The starting design is a nanobody modelled against the protein component of ribonuclease P from Chloroflexota. Nothing here was made or tested: structures and binding effects alike are computed.

Target sequence: MKKELRIRKPLDFSHVYTNGRSWVNGLLVLKALHVDNSHESRFGFTVARRTGNTVVRNTVKRRLRESVRHTLVKDGWDMIFVARQKAAVVSYQELRDAVQSILSKANLLTIDRQEKT

Starting nanobody sequence: QVKLEESGGGSVQTGGSLRLTCAASGRTFDIFVMGWFRQAPGKEREFVSGIDLIRGSTGYADSVKGRFTISRDNAKNTVDLQMNSLKPEDTAIYYCAAGDVDATLRRPKDMDYWGQGTQVTVSS

Co-folded model of the target and the binder:
Amino acid sequence: MKKELRIRKPLDFSHVYTNGRSWVNGLLVLKALHVDNSHESRFGFTVARRTGNTVVRNTVKRRLRESVRHTLVKDGWDMIFVARQKAAVVSYQELRDAVQSILSKANLLTIDRQEKT
Amino acid sequence: QVKLEESGGGSVQTGGSLRLTCAASGRTFDIFVMGWFRQAPGKEREFVSGIDLIRGSTGYADSVKGRFTISRDNAKNTVDLQMNSLKPEDTAIYYCAAGDVDATLRRPKDMDYWGQGTQVTVSS
């Protein structure tokens, strides 16, 4: 299975934070910035500080990353997912549903396989 | 790591104005609320004003409402506090603070990051 592409550079994170749009639901914040339709989308993952200790936050981040990896999304975007405090106490399925919901709100879901360019 | 730096403090006479600026730097992705707290000698740190960086809503302590205005500049990652009609009781150290998406603006314990503080002195 192909691993998702990650946003690596601090400047690229900053561009999304500064210039992107934001969506919120009960479990997540999504910040997303359109970059270029010819490139695969890239992902960042963070967890709210109040979620718990390092072990808890790492577990939530891992579940969040896995949820996004199994979701078909449009190409051409840099997307940062922030797990809110409540994400630590919900089931994995509830987290997956929240990922689907916030991507739907942002109109970033696709029903078809993303094409490479 | 997030760093908050205040500027704009100083001395002014009663009725005067000051503008405080808080600049956030570093990895600011965890910052979703920003605000100002103040502490006078011998008193507890108290909420002055805050802003939700996602929804844009603002809050003010009753003692400053109508005199102080909080605003943000997304491009500069700054939050400003315009303080008008200053009174001697506004004399305090003013601290910038920031918290995550679940922080309650009015609660100091919810804030994850704090600036060093800037002195505001209002003389009679």

Residues are numbered sequentially along each chain, not by an antibody scheme. In the binder's CDR1, F29 rests against target F13 and Y17 on a helix, and the backbone of I31 hydrogen-bonds to Y17. Binder F32 covers target V29, K31 and V82 on the strands, with I54 of CDR2 also on V29.

CDR3 meets the target's arginine-rich loops. Binder D100 forms a salt bridge with target R50, and D102 forms one with R84. Binder V101 lies against target V29 and R84, D110 against R50, and D112 and Y113 against R49. Each mutant is built on the current lead, initially this design, and compared with it.

Q: Could A103->Y with K109->Q give the binder a tighter hold on the target?

A: No, the predicted hold is looser, and the lead stays. Both original CDR3 residues only graze target R50. The mutant cannot be placed reliably, so its contacts are unknown. Added bulk or the lost positive charge could be responsible.

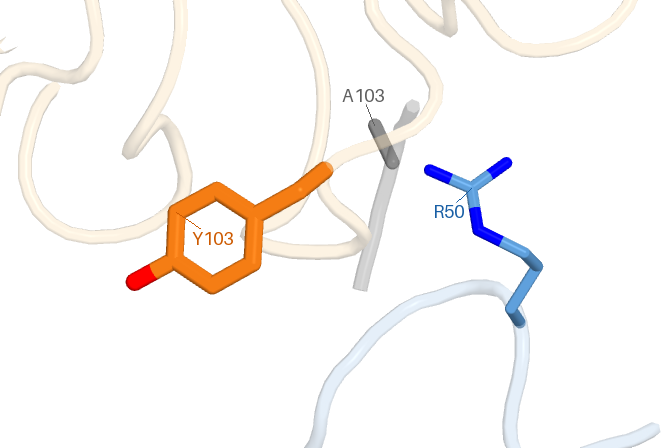
A103->Y near target R50, with the mutant overlaid on the lead's pose; the old side chain is gray, the new one orange and target residues blue. Dashes in these pictures mark polar contacts in a single prediction; only those that persist from model to model count as bonds in the text.

Q: What does A103->Y alone do to binding?

A: It impairs predicted binding, so the tyrosine is harmful even without K109->Q and is dropped. Again the pose is uncertain. A large ring may not fit where alanine sits at the edge of target R50, or it may distort CDR3.

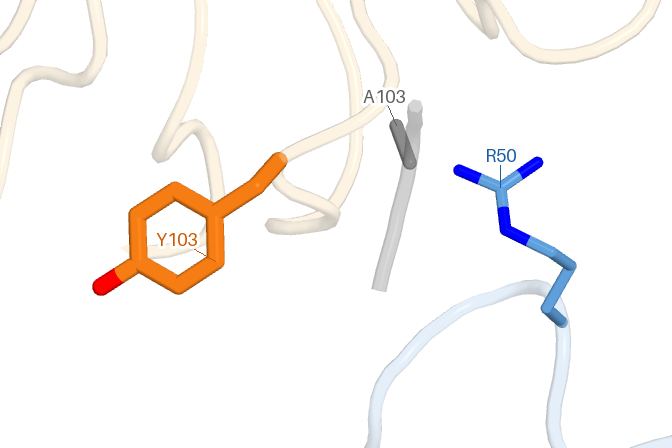
A103->Y beside target R50, with the mutant overlaid on the lead's pose.

Q: How do F29->L and T58->K affect the thermodynamic favourability of binding?

A: It is essentially unaffected in the prediction, and neither swap is kept. Leucine retains phenylalanine's contacts with target F13 and Y17 and adds a backbone hydrogen bond to Y17. Position 58 in CDR2 makes no lasting contact either way. Elsewhere, binder N74 gains target T18 while binder F32 loses target K31. The helix seems to accept a nonaromatic hydrophobic partner.

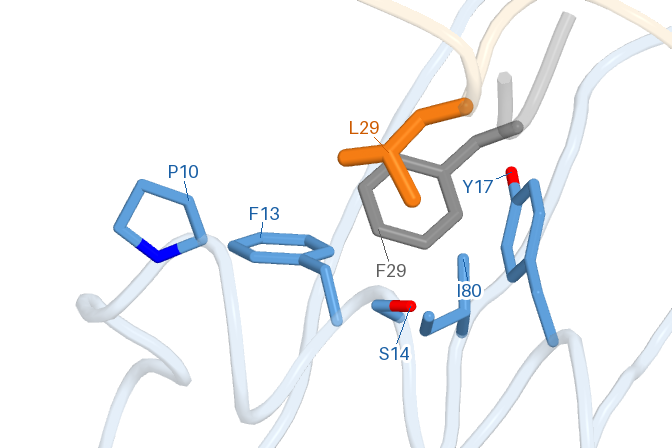
F29->L among target P10, F13, S14 and Y17.

Q: Can I order F32->Y with D100->E without worrying about losing binding?

A: Predicted binding holds steady, though the mutant's pose is unreliable, and the lead stays. Tyrosine adds a hydroxyl to the ring that covered target V29, K31 and V82. Glutamate lengthens the acid that paired with target R50. Both swaps are conservative, which may explain the tie, but whether those contacts survive is unknown.

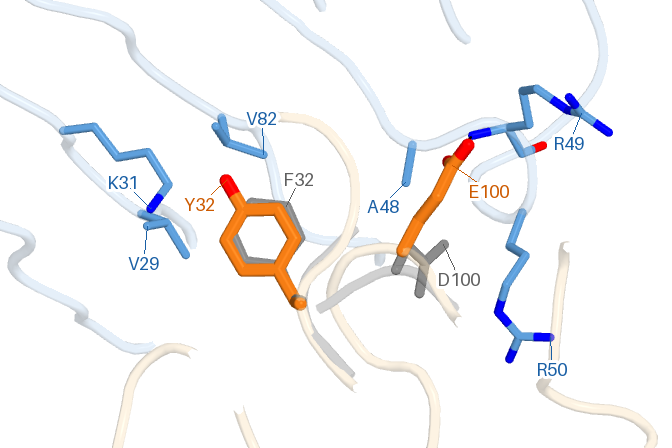
F32->Y and D100->E with target V29, K31, A48, R49, R50 and V82.

Q: Do I54->V and D110->Q strengthen binding to the target?

A: No, computed binding stays about the same, so neither is adopted. The shorter valine still reaches target V29. Glutamine keeps the backbone hydrogen bond from position 110 to target R50 but no longer lies against that arginine. A backbone bond needs no particular side chain, which may be why removing the charge is tolerated here.

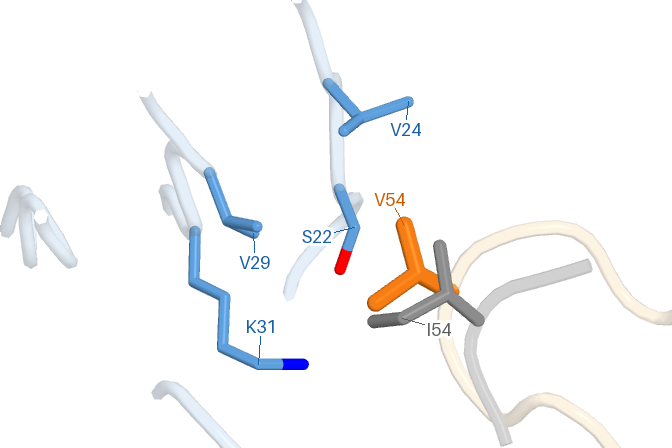
I54->V with target S22, V24, V29 and K31.

Q: Is the mutant with T28->I and R55->M worse at binding than the current lead?

A: No, it is predicted to be better and becomes the lead. Binder T28 only brushed target Y17, whereas isoleucine settles against S14 and Y17 and hydrogen-bonds to Y17 through its backbone. R55 skimmed target V24, and methionine makes no lasting contact.

The gain comes despite binder F32 losing target V29, and D112 and Y113 no longer lying against target R49. Better coverage of the helix is a plausible cause, but so is removing a positive charge near a basic target.

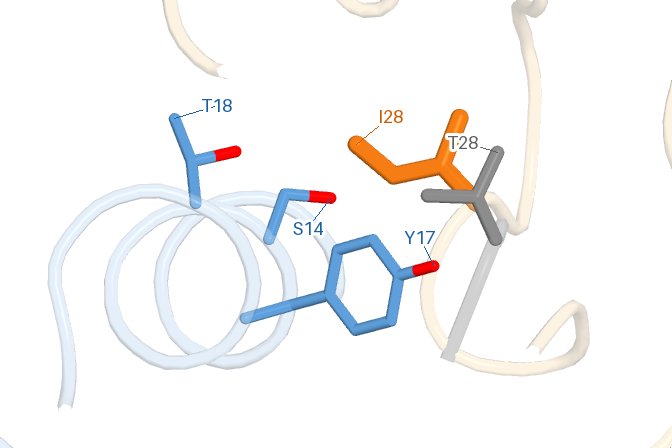
T28->I beside target S14, Y17 and T18.

Q: Could I28->S with Y113->F tighten the binder's hold?

A: No, the modelled hold is looser, and both are discarded. Serine removes most of the hydrocarbon that met target S14 and Y17, and phenylalanine lacks the hydroxyl with which Y113 could hydrogen-bond to target R49. Either loss could matter, and there is no dependable pose to help separate them.

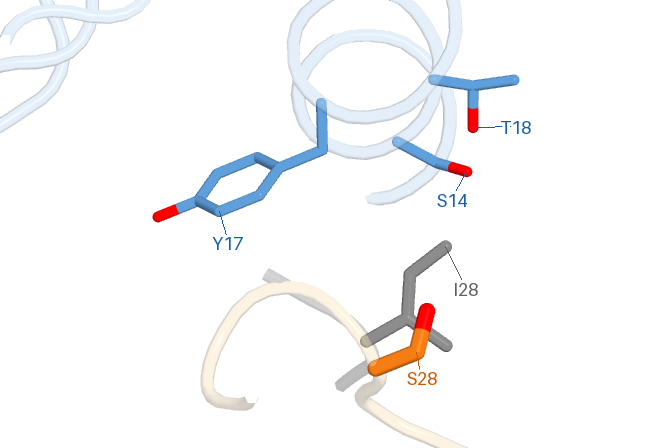
I28->S with target S14, Y17 and T18.

Q: What does F29->W do to binding?

A: It enhances predicted binding and joins the lead. Phenylalanine here touches target P10, F13 and Y17, and tryptophan keeps these while adding S14. As the only swap, it earns the credit, probably because its broader double ring covers more of this largely hydrophobic helix face.

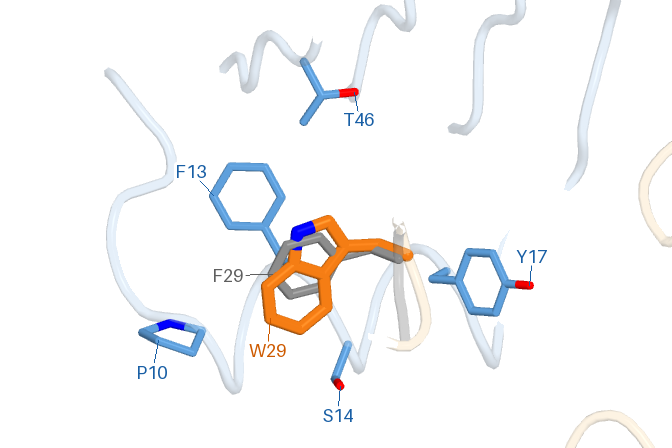
F29->W among target P10, F13, S14, Y17 and T46.

Q: How is the favourability of binding affected by F32->S and D100->E?

A: It is predicted to go down, so the lead is unchanged. Serine gives up the contact between binder F32 and target V82. Glutamate loses the salt bridge to target R50, instead touching A48 and hydrogen-bonding to the backbone of R49. Binder I28 also loses its hydrogen bond to target Y17. D100->E was tolerated earlier alongside an aromatic residue at 32, which casts suspicion on the serine without isolating it.

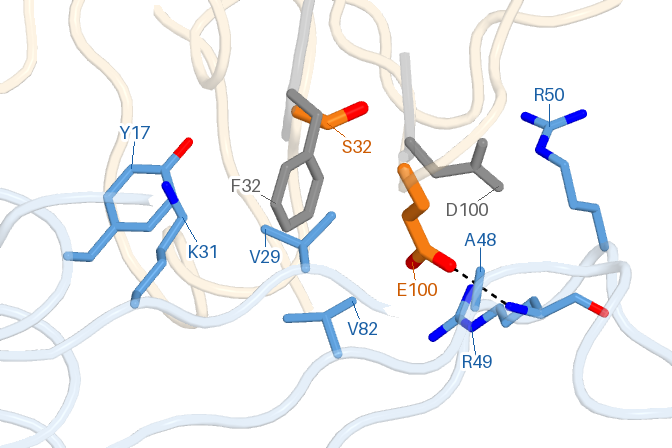
F32->S and D100->E with target Y17, V29, K31, A48, R49, R50 and V82.

Q: Can I order V101->P with R107->S without fear of losing binding?

A: Yes, binding is expected to improve, and this becomes the lead. Proline keeps valine's contacts with target V29 and R84 but loses V82. Position 107 has no lasting target contact before or after. Binder F32 regains target V29, D110 trades its backbone hydrogen bond to target R50 for a salt bridge, and D112 loses its own bridge to R50.

These exchanges do not clearly explain the gain. Proline may stiffen CDR3 in a useful shape, or dropping an arginine may ease repulsion from the target.

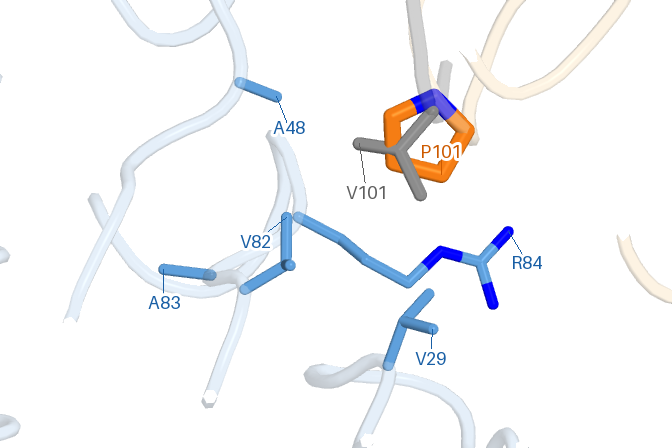
V101->P with target V29, A48, V82, A83 and R84.

Q: Does W29->F strengthen binding?

A: No, predicted binding gets much weaker, and tryptophan stays. Phenylalanine touches the same target residues, P10, F13, S14 and Y17, so reaching S14 cannot be tryptophan's whole advantage. The losses appear elsewhere: binder I28 loses its hydrogen bond to target Y17, F32 loses target V29, and I54 loses target V24. The larger ring may help seat the surrounding loops.

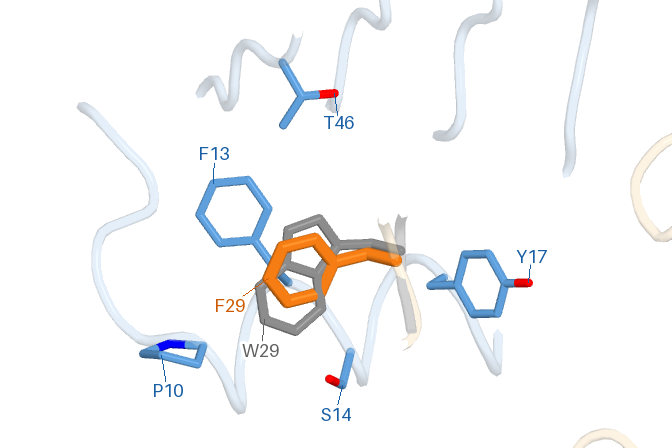
W29->F among target P10, F13, S14, Y17 and T46.

Q: Is the mutant with M111->Y and D112->I a worse binder than the current lead?

A: No, it is computed to be better and takes over as lead. Binder D112 had only a glancing contact with target R49 and R50, while isoleucine lies against both. Arginine has a hydrocarbon stem beneath its charged tip, which can suit a nonpolar neighbour. Position 111 has no steady contact with either side chain, though tyrosine could help by shaping CDR3.

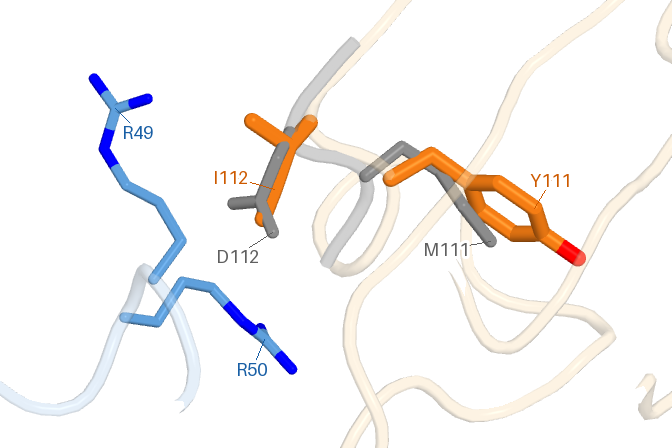
M111->Y and D112->I with target R49 and R50.

Q: Could D30->G with I112->D give a tighter hold?

A: No, the predicted hold stays similar, and the lead is retained. Position 30 makes no lasting contact either way. Aspartate at 112 keeps target R49 but loses R50. Binder F32 gains target Y17, while I28 loses its hydrogen bond to Y17, D100 its bond to the R50 backbone, and P101 its contact with A48. Unless glycine compensates, the tie suggests that isoleucine alone does not account for the previous gain.

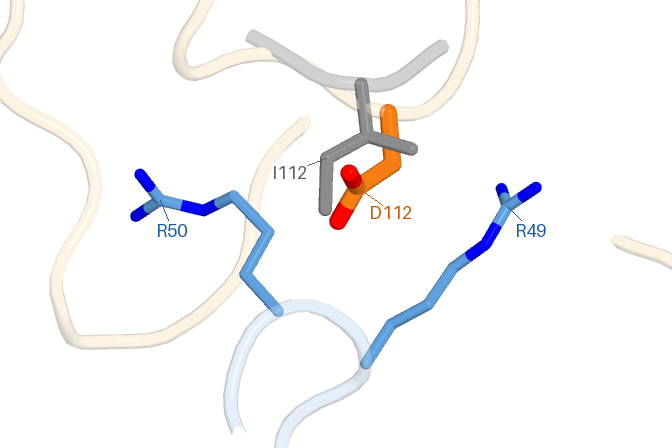
I112->D beside target R49 and R50.

Q: What do I31->E and F32->I do to binding?

A: They severely impair predicted binding and are set aside. Binder I31 hydrogen-bonded to target Y17 through its backbone, and F32 spanned target V29, K31 and V82. The mutant has no trustworthy pose. A new charge may unsettle CDR1, or isoleucine may cover the strands less well than a flat ring.

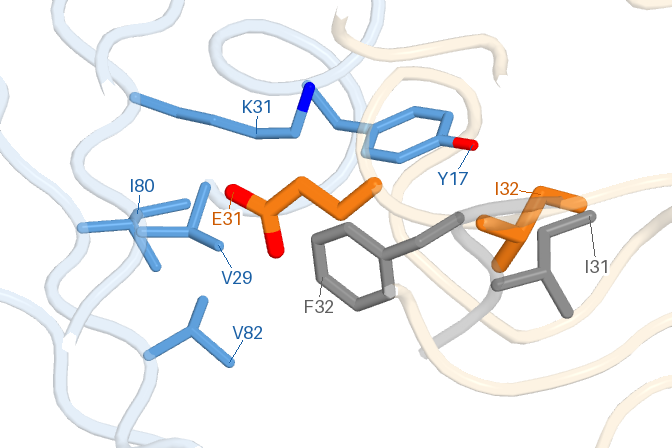
I31->E and F32->I, overlaid on the lead's pose, with target Y17, V29, K31, I80 and V82.

Q: How do I28->T and D110->G affect the favourability of binding?

A: It falls steeply in the prediction, so the lead stands. Threonine offers target Y17 less hydrophobic surface, and glycine removes the salt bridge to target R50 while probably loosening CDR3. With two swaps and an uncertain pose, the blame cannot be divided.

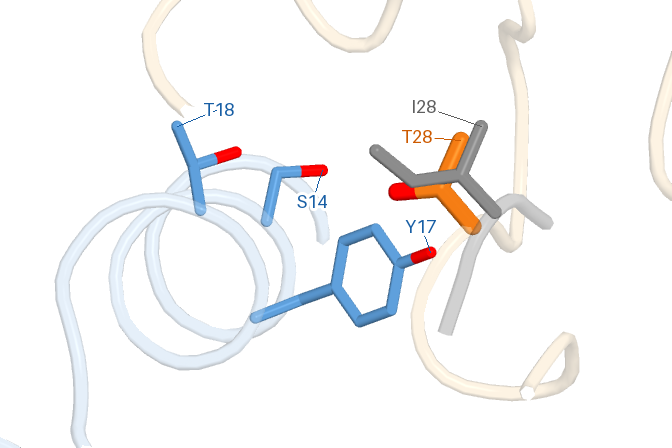
I28->T with target S14, Y17 and T18.

The best design overall carries T28->I, F29->W, R55->M, V101->P, R107->S, M111->Y and D112->I. It is predicted to bind far better than the start, with a confidently modelled interface.

Final sequence: QVKLEESGGGSVQTGGSLRLTCAASGRIWDIFVMGWFRQAPGKEREFVSGIDLIMGSTGYADSVKGRFTISRDNAKNTVDLQMNSLKPEDTAIYYCAAGDPDATLRSPKDYIYWGQGTQVTVSS

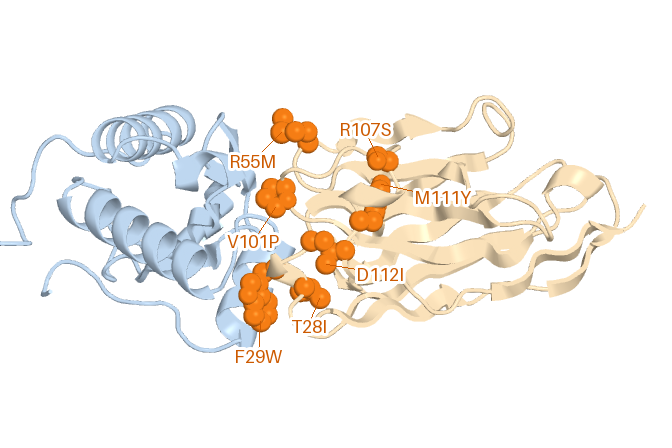
The final complex, with the target pale blue, the binder pale orange and side chains that differ from the start as orange spheres.

Against this target, the predictions favor a hydrophobic CDR1. The clearest preference is tryptophan at binder position 29, over target P10, F13, S14 and Y17. Beside it, I28 and the backbone of I31 engage Y17. An aromatic residue at 32 suits target V29, K31 and V82, supported by a branched hydrophobic residue at 54.

In CDR3, the favored design places acids at 100 and 110 against target R50 and at 102 against R84, although 102 was never varied and glutamine was tolerated at 110 early on. P101, Y111 and I112 come from improving pairs, as do the arginine removals at 55 and 107, so their individual value is uncertain.

The predictions argue against tyrosine at 103 and against shrinking W29 to phenylalanine. On the evidence of paired swaps only, they also discourage small polar residues at 28, a charge at 31, losing the ring at 32, glycine at 110 and phenylalanine at 113.